Design review of an antibody Fv against an HxlR family regulator

The target was a DNA-binding HxlR family transcriptional regulator from Crossiella: MDQITPYCPQFQDAMEVLGRRWTGAIVRAMLAGRTRFSELTETIPDLTDRLLSIRLKELESEGIVTRHVEPTRPVRIEYRLTDKGRELADVVILLGDWAHRHAPPEVQAQYAAMKAAQAASEAAARSAESATAAPVNQT

The starting Fv was: VH: QVQLVQSGAEVKKPGASVKVSCKAFGYTVTKYTMHWVRQAPGQGLEWVGWILFKSGITKYAQKFQGRVTMTRDTSISTAYMELSRLRSDDTAVYYCARDFWFGVYDFFDVWGQGTMVTVSS VL: DIQMTQSPSSVSASVGDRVTIACRASQDISNSLNWYQQRPGKAPQLLIYAADTLFSGVPSRFSGSGSGTDFTLTINSLQPEDFATYYCQQSYGLPYTFGGGTKLEIK

Predicted starting complex, target first:
């Protein structure tokens, strides 16, 4: 049967997976060798631990990612793209490229502003962390 | 002003070890990956590996596995690369570089000035 | 590992010339390709990411093209400061790998 229908549930399911916040970024970062939970949160700004945990469970249930436990000390958990996941990562790259090429004219201004805001936020967090971590007088 | 400043040139004998430092300025290091890339005299660029500042997790190119150790001290925003059992073909300029992640792209947007490591008898 | 092959290894050219440098990947890397410029005695500097997108502050005489396995860097109307070595680099997967470099020399 080679008849093409106007609706394909599997295509719709794929679009819904891709459309969840951070899914594309997570899959792309995994392609580039980020396999551990902390690697993903350190690579993707603003990705929270809670949201990453939800996304990894979703991706695992879709067969895009597999979870591997290595019996090391301490135990190492790695998330790896399946073959299906690697094919999806290629789609994510094309989608990201399309989005970038068709972004509003202020894309470069947003890029510069984002870099500046990220640097300022990180500097403020570093100052706050240093202030709260400073030893107190023990008298 | 984002900047990476590396330690000075080193001269070593075969069999020794070298430790190169890379101090970051102008940004919070714990949200970025630091890469190390080397360049032998008159040659191209070769990726050595990377370290995540927050976790300390590393990955190395296979040819350096077992000889390279990357570490960091987040309190002074400094990454280190140590290469052991040096041989003459390890003579190179060693660069640190920050990996900037933007959308689905990543690239080395800031590089250190390089550290020349010379291995000679 | 993804092998990156650059050609030519060197080019002699004059100010005002147009130069094209090729980079080939041993597998499909989509558009995950960066170009760097390295002036003598200096660290590399990013020129282009995503195969064709100029990094902030890079002159418009630089352009990149390609996708998949075949990529080019083009410099229109060479300037004296463009005499340097150029490297492509794939960021598709680990290990990150570089082309062998193209040295652009004044004729």

Binder residues carry H: for the heavy chain or L: for the light, and target residues have no prefix. Numbering runs sequentially along each chain. All structures and binding outcomes here were computed, with no experimental measurements behind them.

The site was mostly helical. The heavy chain met a charged stretch around Arg34, Glu39 and Glu42, while its third loop, CDR-H3, reached Arg28, His100 and Tyr111. The light chain lay along Asp90, Ile93 and Asp97. Each round mutated the incumbent, the best design up to that point.

Round 1 tried H:Y27R + H:F53Q. H:Tyr27 had a backbone hydrogen bond to Arg126, and H:Phe53 grazed Glu42. The sequence containing both was predicted to bind more tightly and became the incumbent. H:Arg27 rested against Ala119, H:Gln53 still only grazed Glu42, and H:Val29 gained contact with Glu122. CDR-H1 may have settled better, though neither mutation could be credited alone.

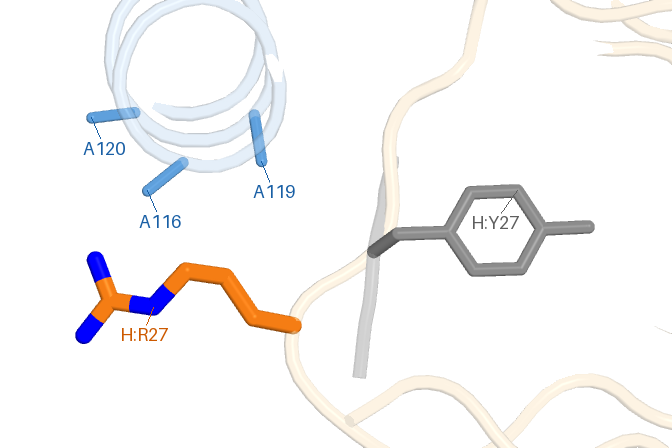
H:Y27R is shown near Ala116, Ala119 and Ala120, with the old side chain in gray overlaid on the new pose, the new one in orange and target residues in blue. In every panel, a dashed line is a polar contact in that particular model; some don't hold up in repeat predictions, and the text doesn't count them.

Round 2 made H:V104I, at a valine that touched Arg28 and Gly96 and hydrogen-bonded to Arg28 through its backbone. Predicted binding got worse, and the valine stayed. Isoleucine still touched Arg28 but lost the hydrogen bond and the Gly96 contact, suggesting too little room for an extra carbon.

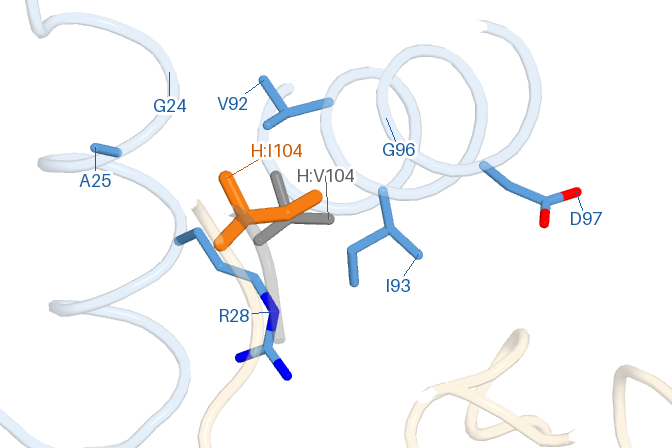
H:V104I is shown among Arg28, Val92, Ile93 and Gly96.

Round 3 paired H:I57Y + H:R98F. H:Ile57 lay against Arg36 and Glu39, while H:Arg98 had no consistent target contact. In predicted binding, this was a large step backward from the incumbent. The variant could not be placed reliably, so crowding by either new ring was only a possible explanation.

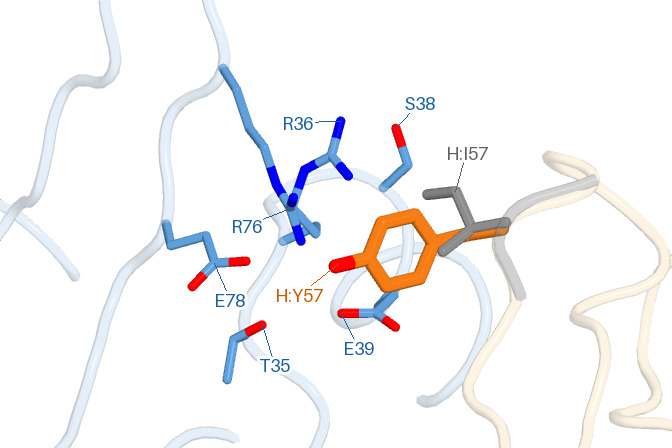
H:I57Y is overlaid on the earlier pose beside Arg36, Ser38 and Glu39.

Round 4 tested H:I57L + H:F107N, changing the same isoleucine and a phenylalanine that touched Tyr111. The modelled association seemed to deteriorate sharply, and the pair was dropped. No dependable pose emerged, so contacts could not show which mutation was responsible.

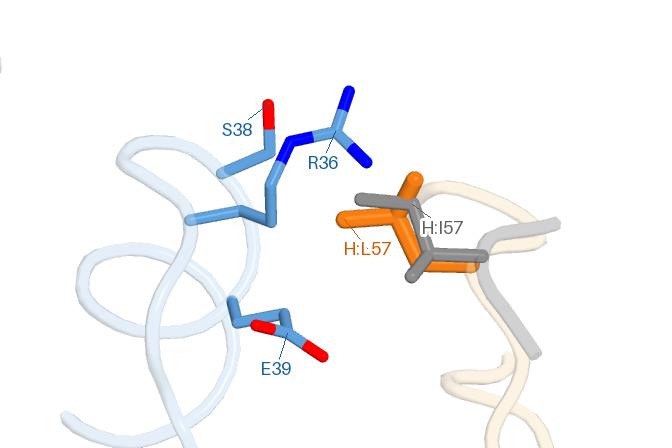
H:I57L is overlaid on the earlier pose near Arg36, Ser38 and Glu39.

Round 5 combined H:L52I + H:F107M. H:Leu52 sat against Glu39 and Glu42, and H:Phe107 against Tyr111. The variant was predicted to rank far below the incumbent as a binder. Its placement was uncertain. Isoleucine branches closer to the backbone than leucine and may have fitted poorly, but the methionine's part was unknown.

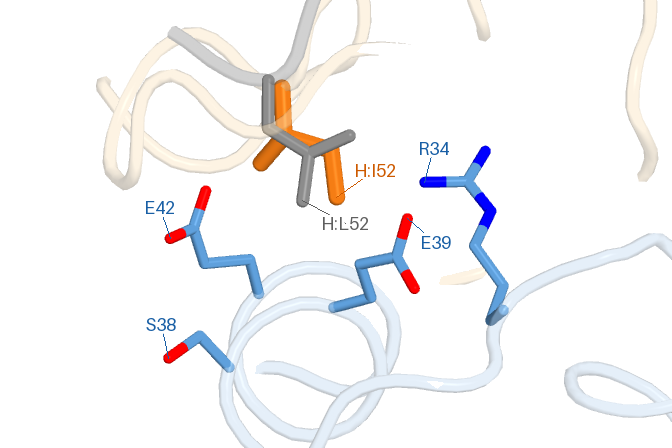
H:L52I is overlaid on the earlier pose with Arg34, Glu39 and Glu42.

Round 6 removed hydroxyls with H:Y105F + L:Y92F. H:Tyr105 hydrogen-bonded to Asp97 and touched His100, while L:Tyr92 hydrogen-bonded to Asp90 and touched Leu31 and Ile93. This sequence was predicted to bind far more loosely and was set aside. Both rings kept their packing, which suggested that at least one of the lost bonds to the aspartates mattered.

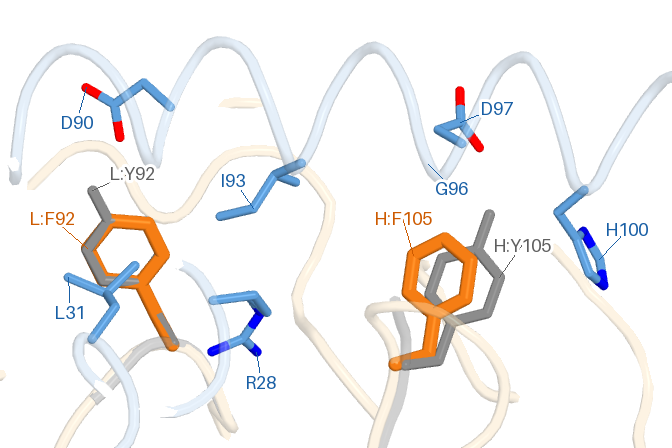
L:Y92F and H:Y105F are shown near Leu31, Asp90, Ile93, Asp97 and His100, with the old binder overlaid on the new pose.

Round 7 introduced H:I57S + L:S30Y. H:Ile57 lay on Arg36 and Glu39, and L:Ser30 on Ile93. Computed binding got better, and both mutations were carried forward. H:Ser57 hydrogen-bonded to Arg36 and Glu39, while L:Tyr30 covered Asp90, Ile93 and Leu94 and hydrogen-bonded to Asp90. A small polar group plausibly suited the charged patch, and a ring the helix's nonpolar side chains, but their contributions were not separated.

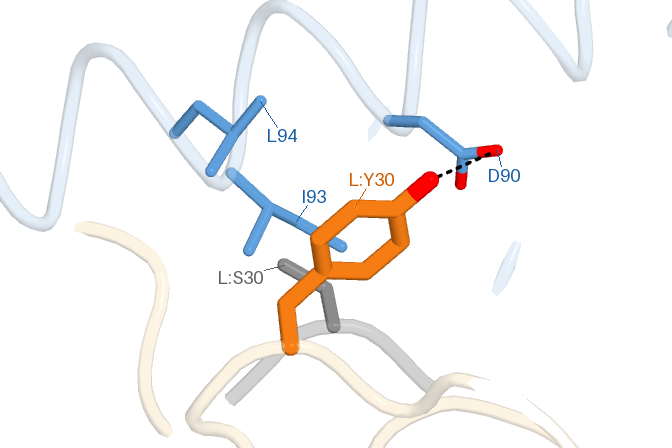
L:S30Y is shown with Asp90, Ile93 and Leu94.

Round 8 tried H:K31R + H:L52R. Both old residues touched Glu42, and the leucine also met Glu39. In terms of predicted binding, this was a major setback, and the incumbent stood. There was no trustworthy pose to interpret. Despite the nearby glutamates, arginine may have been the wrong shape for the leucine's place.

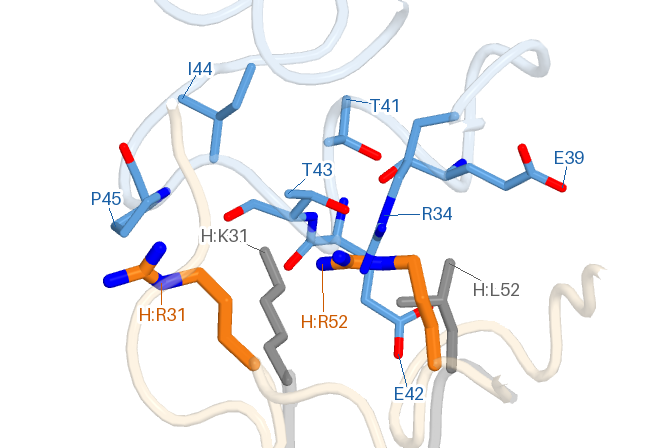
H:L52R and H:K31R are overlaid on the earlier pose around Arg34, Glu39, Thr41 and Glu42.

Round 9 tested H:Y105F + L:Y30F, at tyrosines that hydrogen-bonded to Asp97 and Asp90 respectively. The modelled association seemed to hold, and the incumbent was kept. Both phenylalanines stayed against the target without those bonds, so these hydroxyls looked dispensable. That pointed to L:Y92F as the likelier cause in round 6, although the background differed.

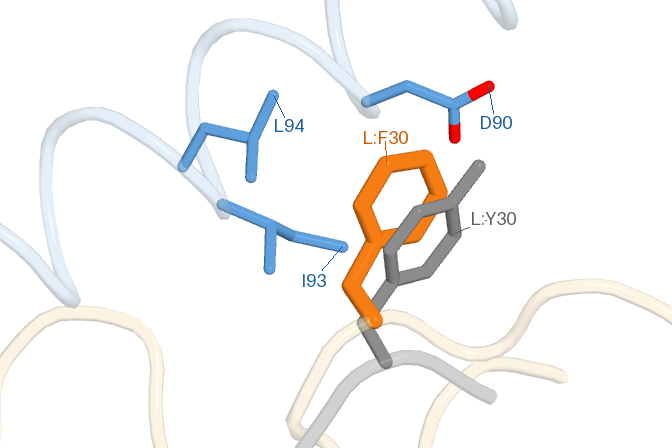
L:Y30F is shown beside Asp90, Ile93 and Leu94.

Round 10 made L:S32L, at a serine that only brushed Arg28 and Ile93. The variant was predicted to rank above the incumbent and replaced it. L:Leu32 packed against Ile93, and the added hydrophobic contact probably outweighed the loss of a backbone hydrogen bond between L:Tyr92 and Arg28.

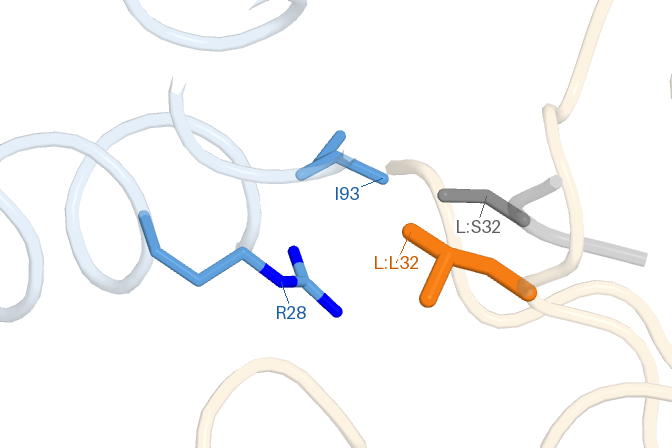
L:S32L is shown with Arg28 and Ile93.

Round 11 paired L:Y49I + L:S56D. The framework residue L:Tyr49 touched His100, and L:Ser56 touched Lys115. This sequence was predicted to bind about as tightly and was not adopted. L:Ile49 had no consistent contact, L:Asp56 merely skimmed Tyr111 and Lys115, and H:Lys59 lost its salt bridge to Glu39. Both mutated positions appeared peripheral.

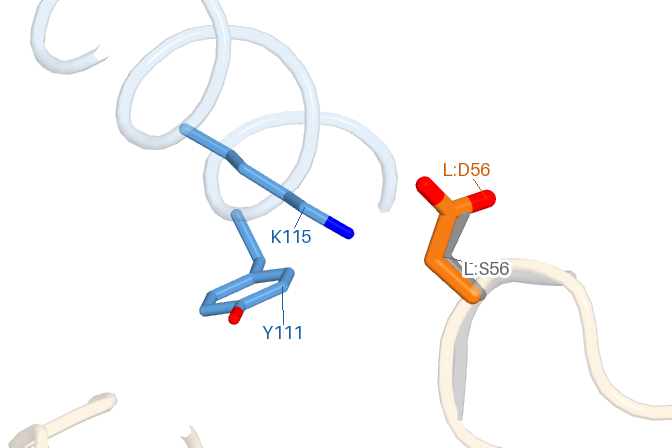
L:S56D is shown near Tyr111 and Lys115, with the old binder overlaid on the new pose.

Round 12 combined H:D99E + H:F107L. H:Asp99 formed a salt bridge with Arg34, and H:Phe107 by then scarcely reached Tyr111. Predicted binding stayed about where it was, as did the incumbent. The pose shifted and H:Leu107 made no steady contact, but H:Glu99 kept the salt bridge. The ring therefore seemed inessential, leaving rounds 4 and 5 unexplained by its loss alone.

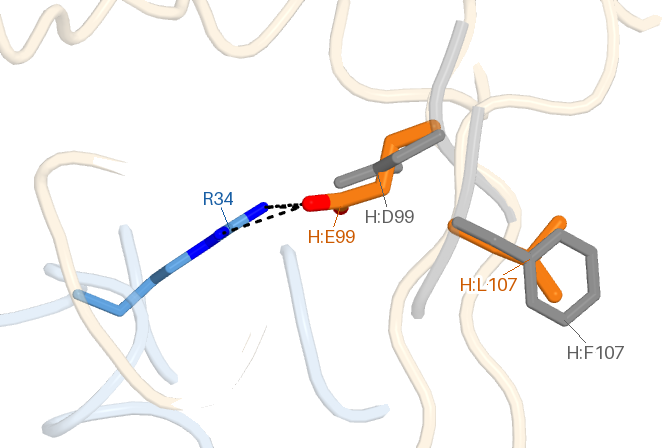
H:D99E and H:F107L are shown with Arg34, with the old binder overlaid on the new pose.

Round 13 introduced H:K54Y + H:W101E. H:Lys54 touched Glu42 and bonded to it through the backbone, while H:Trp101 lay across Arg28, Ala29, Ala32 and Thr43. For predicted binding this was a long step backward, and the pair was discarded. H:Tyr54 preserved the lysine's contacts. H:Glu101 lost the tryptophan's packing and paired with Arg34, which no longer bridged to H:Asp99. The missing indole was the likelier cause.

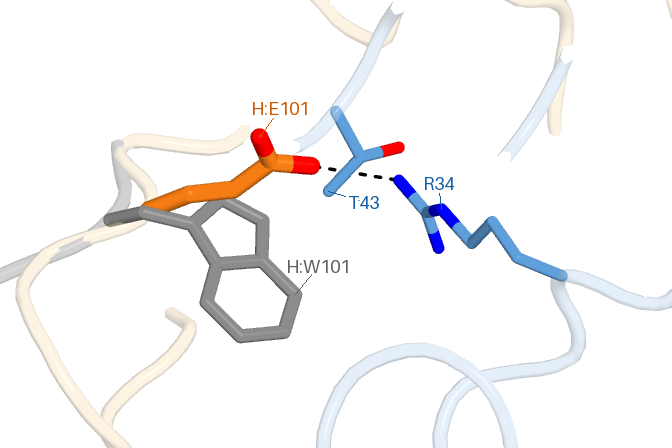
H:W101E is shown near Arg34 and Thr43, with the old binder overlaid on the new pose.

Round 14 tried H:K54G + H:D99E, at residues that engaged Glu42 and Arg34 respectively. The computed association seemed unchanged, and the incumbent remained. Glycine kept the backbone hydrogen bond and glutamate the salt bridge, suggesting that the lysine side chain added little.

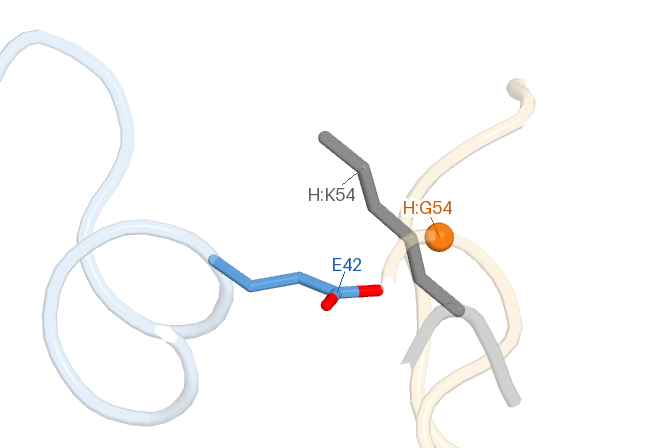
H:K54G is shown beside Glu42.

Round 15 made H:W101L, changing only the tryptophan that spanned Arg28, Ala29, Ala32 and Thr43. The variant was predicted to rank below the incumbent and was not kept. The pose moved, leaving H:Leu101 against Glu42 and Thr43. Hydrophobicity alone apparently could not replace the broad, flat ring.

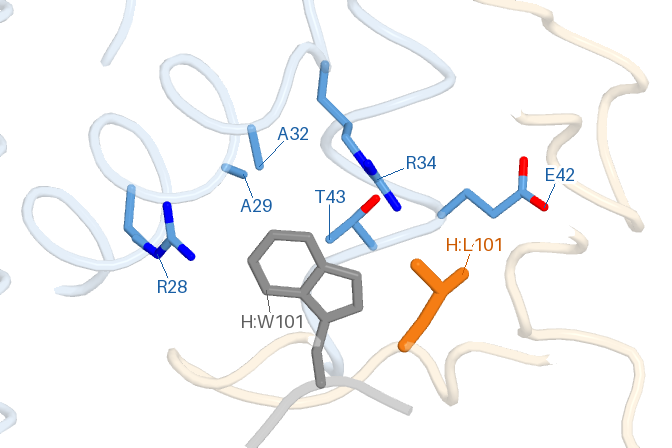
H:W101L is shown among Arg28, Ala29, Ala32, Glu42 and Thr43.

The best design was that of round 10, carrying H:Y27R + H:F53Q + H:I57S + L:S30Y + L:S32L, and it was predicted to bind far better than the start. Its sequence was: VH: QVQLVQSGAEVKKPGASVKVSCKAFGRTVTKYTMHWVRQAPGQGLEWVGWILQKSGSTKYAQKFQGRVTMTRDTSISTAYMELSRLRSDDTAVYYCARDFWFGVYDFFDVWGQGTMVTVSS VL: DIQMTQSPSSVSASVGDRVTIACRASQDIYNLLNWYQQRPGKAPQLLIYAADTLFSGVPSRFSGSGSGTDFTLTINSLQPEDFATYYCQQSYGLPYTFGGGTKLEIK

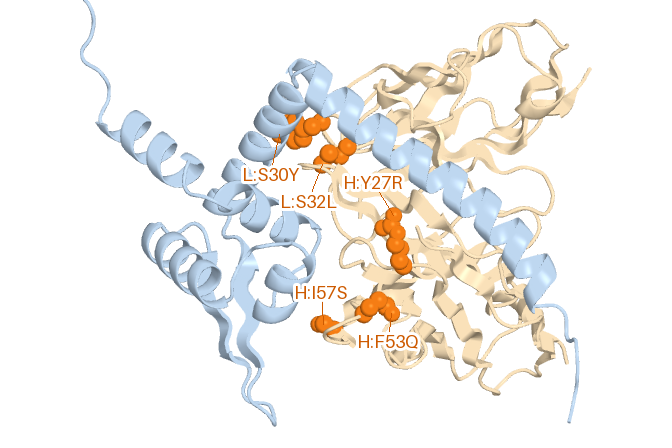
The whole final complex is shown with the target in pale blue, the binder in pale orange and side chains that differ from the start as orange spheres.

At the centre of the site, the predictions favored tryptophan at H:101 over Arg28, Ala29, Ala32 and Thr43, and a compact valine at H:104. Either acid served at H:99 opposite Arg34. H:Asp106 paired with Arg28, and H:Phe100 and H:Phe102 covered Tyr111, but these were never varied. Around Arg36, Glu39 and Glu42, the favored arrangement was leucine at H:52, backbone hydrogen bonds from CDR-H2 and a small polar residue at H:57, though that evidence came from paired mutations.

Along Asp90, Ile93 and Leu94, the predictions favored an aromatic ring at L:30, leucine at L:32 and probably the hydroxyl of L:Tyr92. H:54, L:49 and L:56 tolerated the changes tried. The predictions argued against a smaller or acidic residue at H:101 and extra bulk at H:104, and less certainly against replacing H:Leu52 or L:Tyr92 or putting a large side chain at H:57.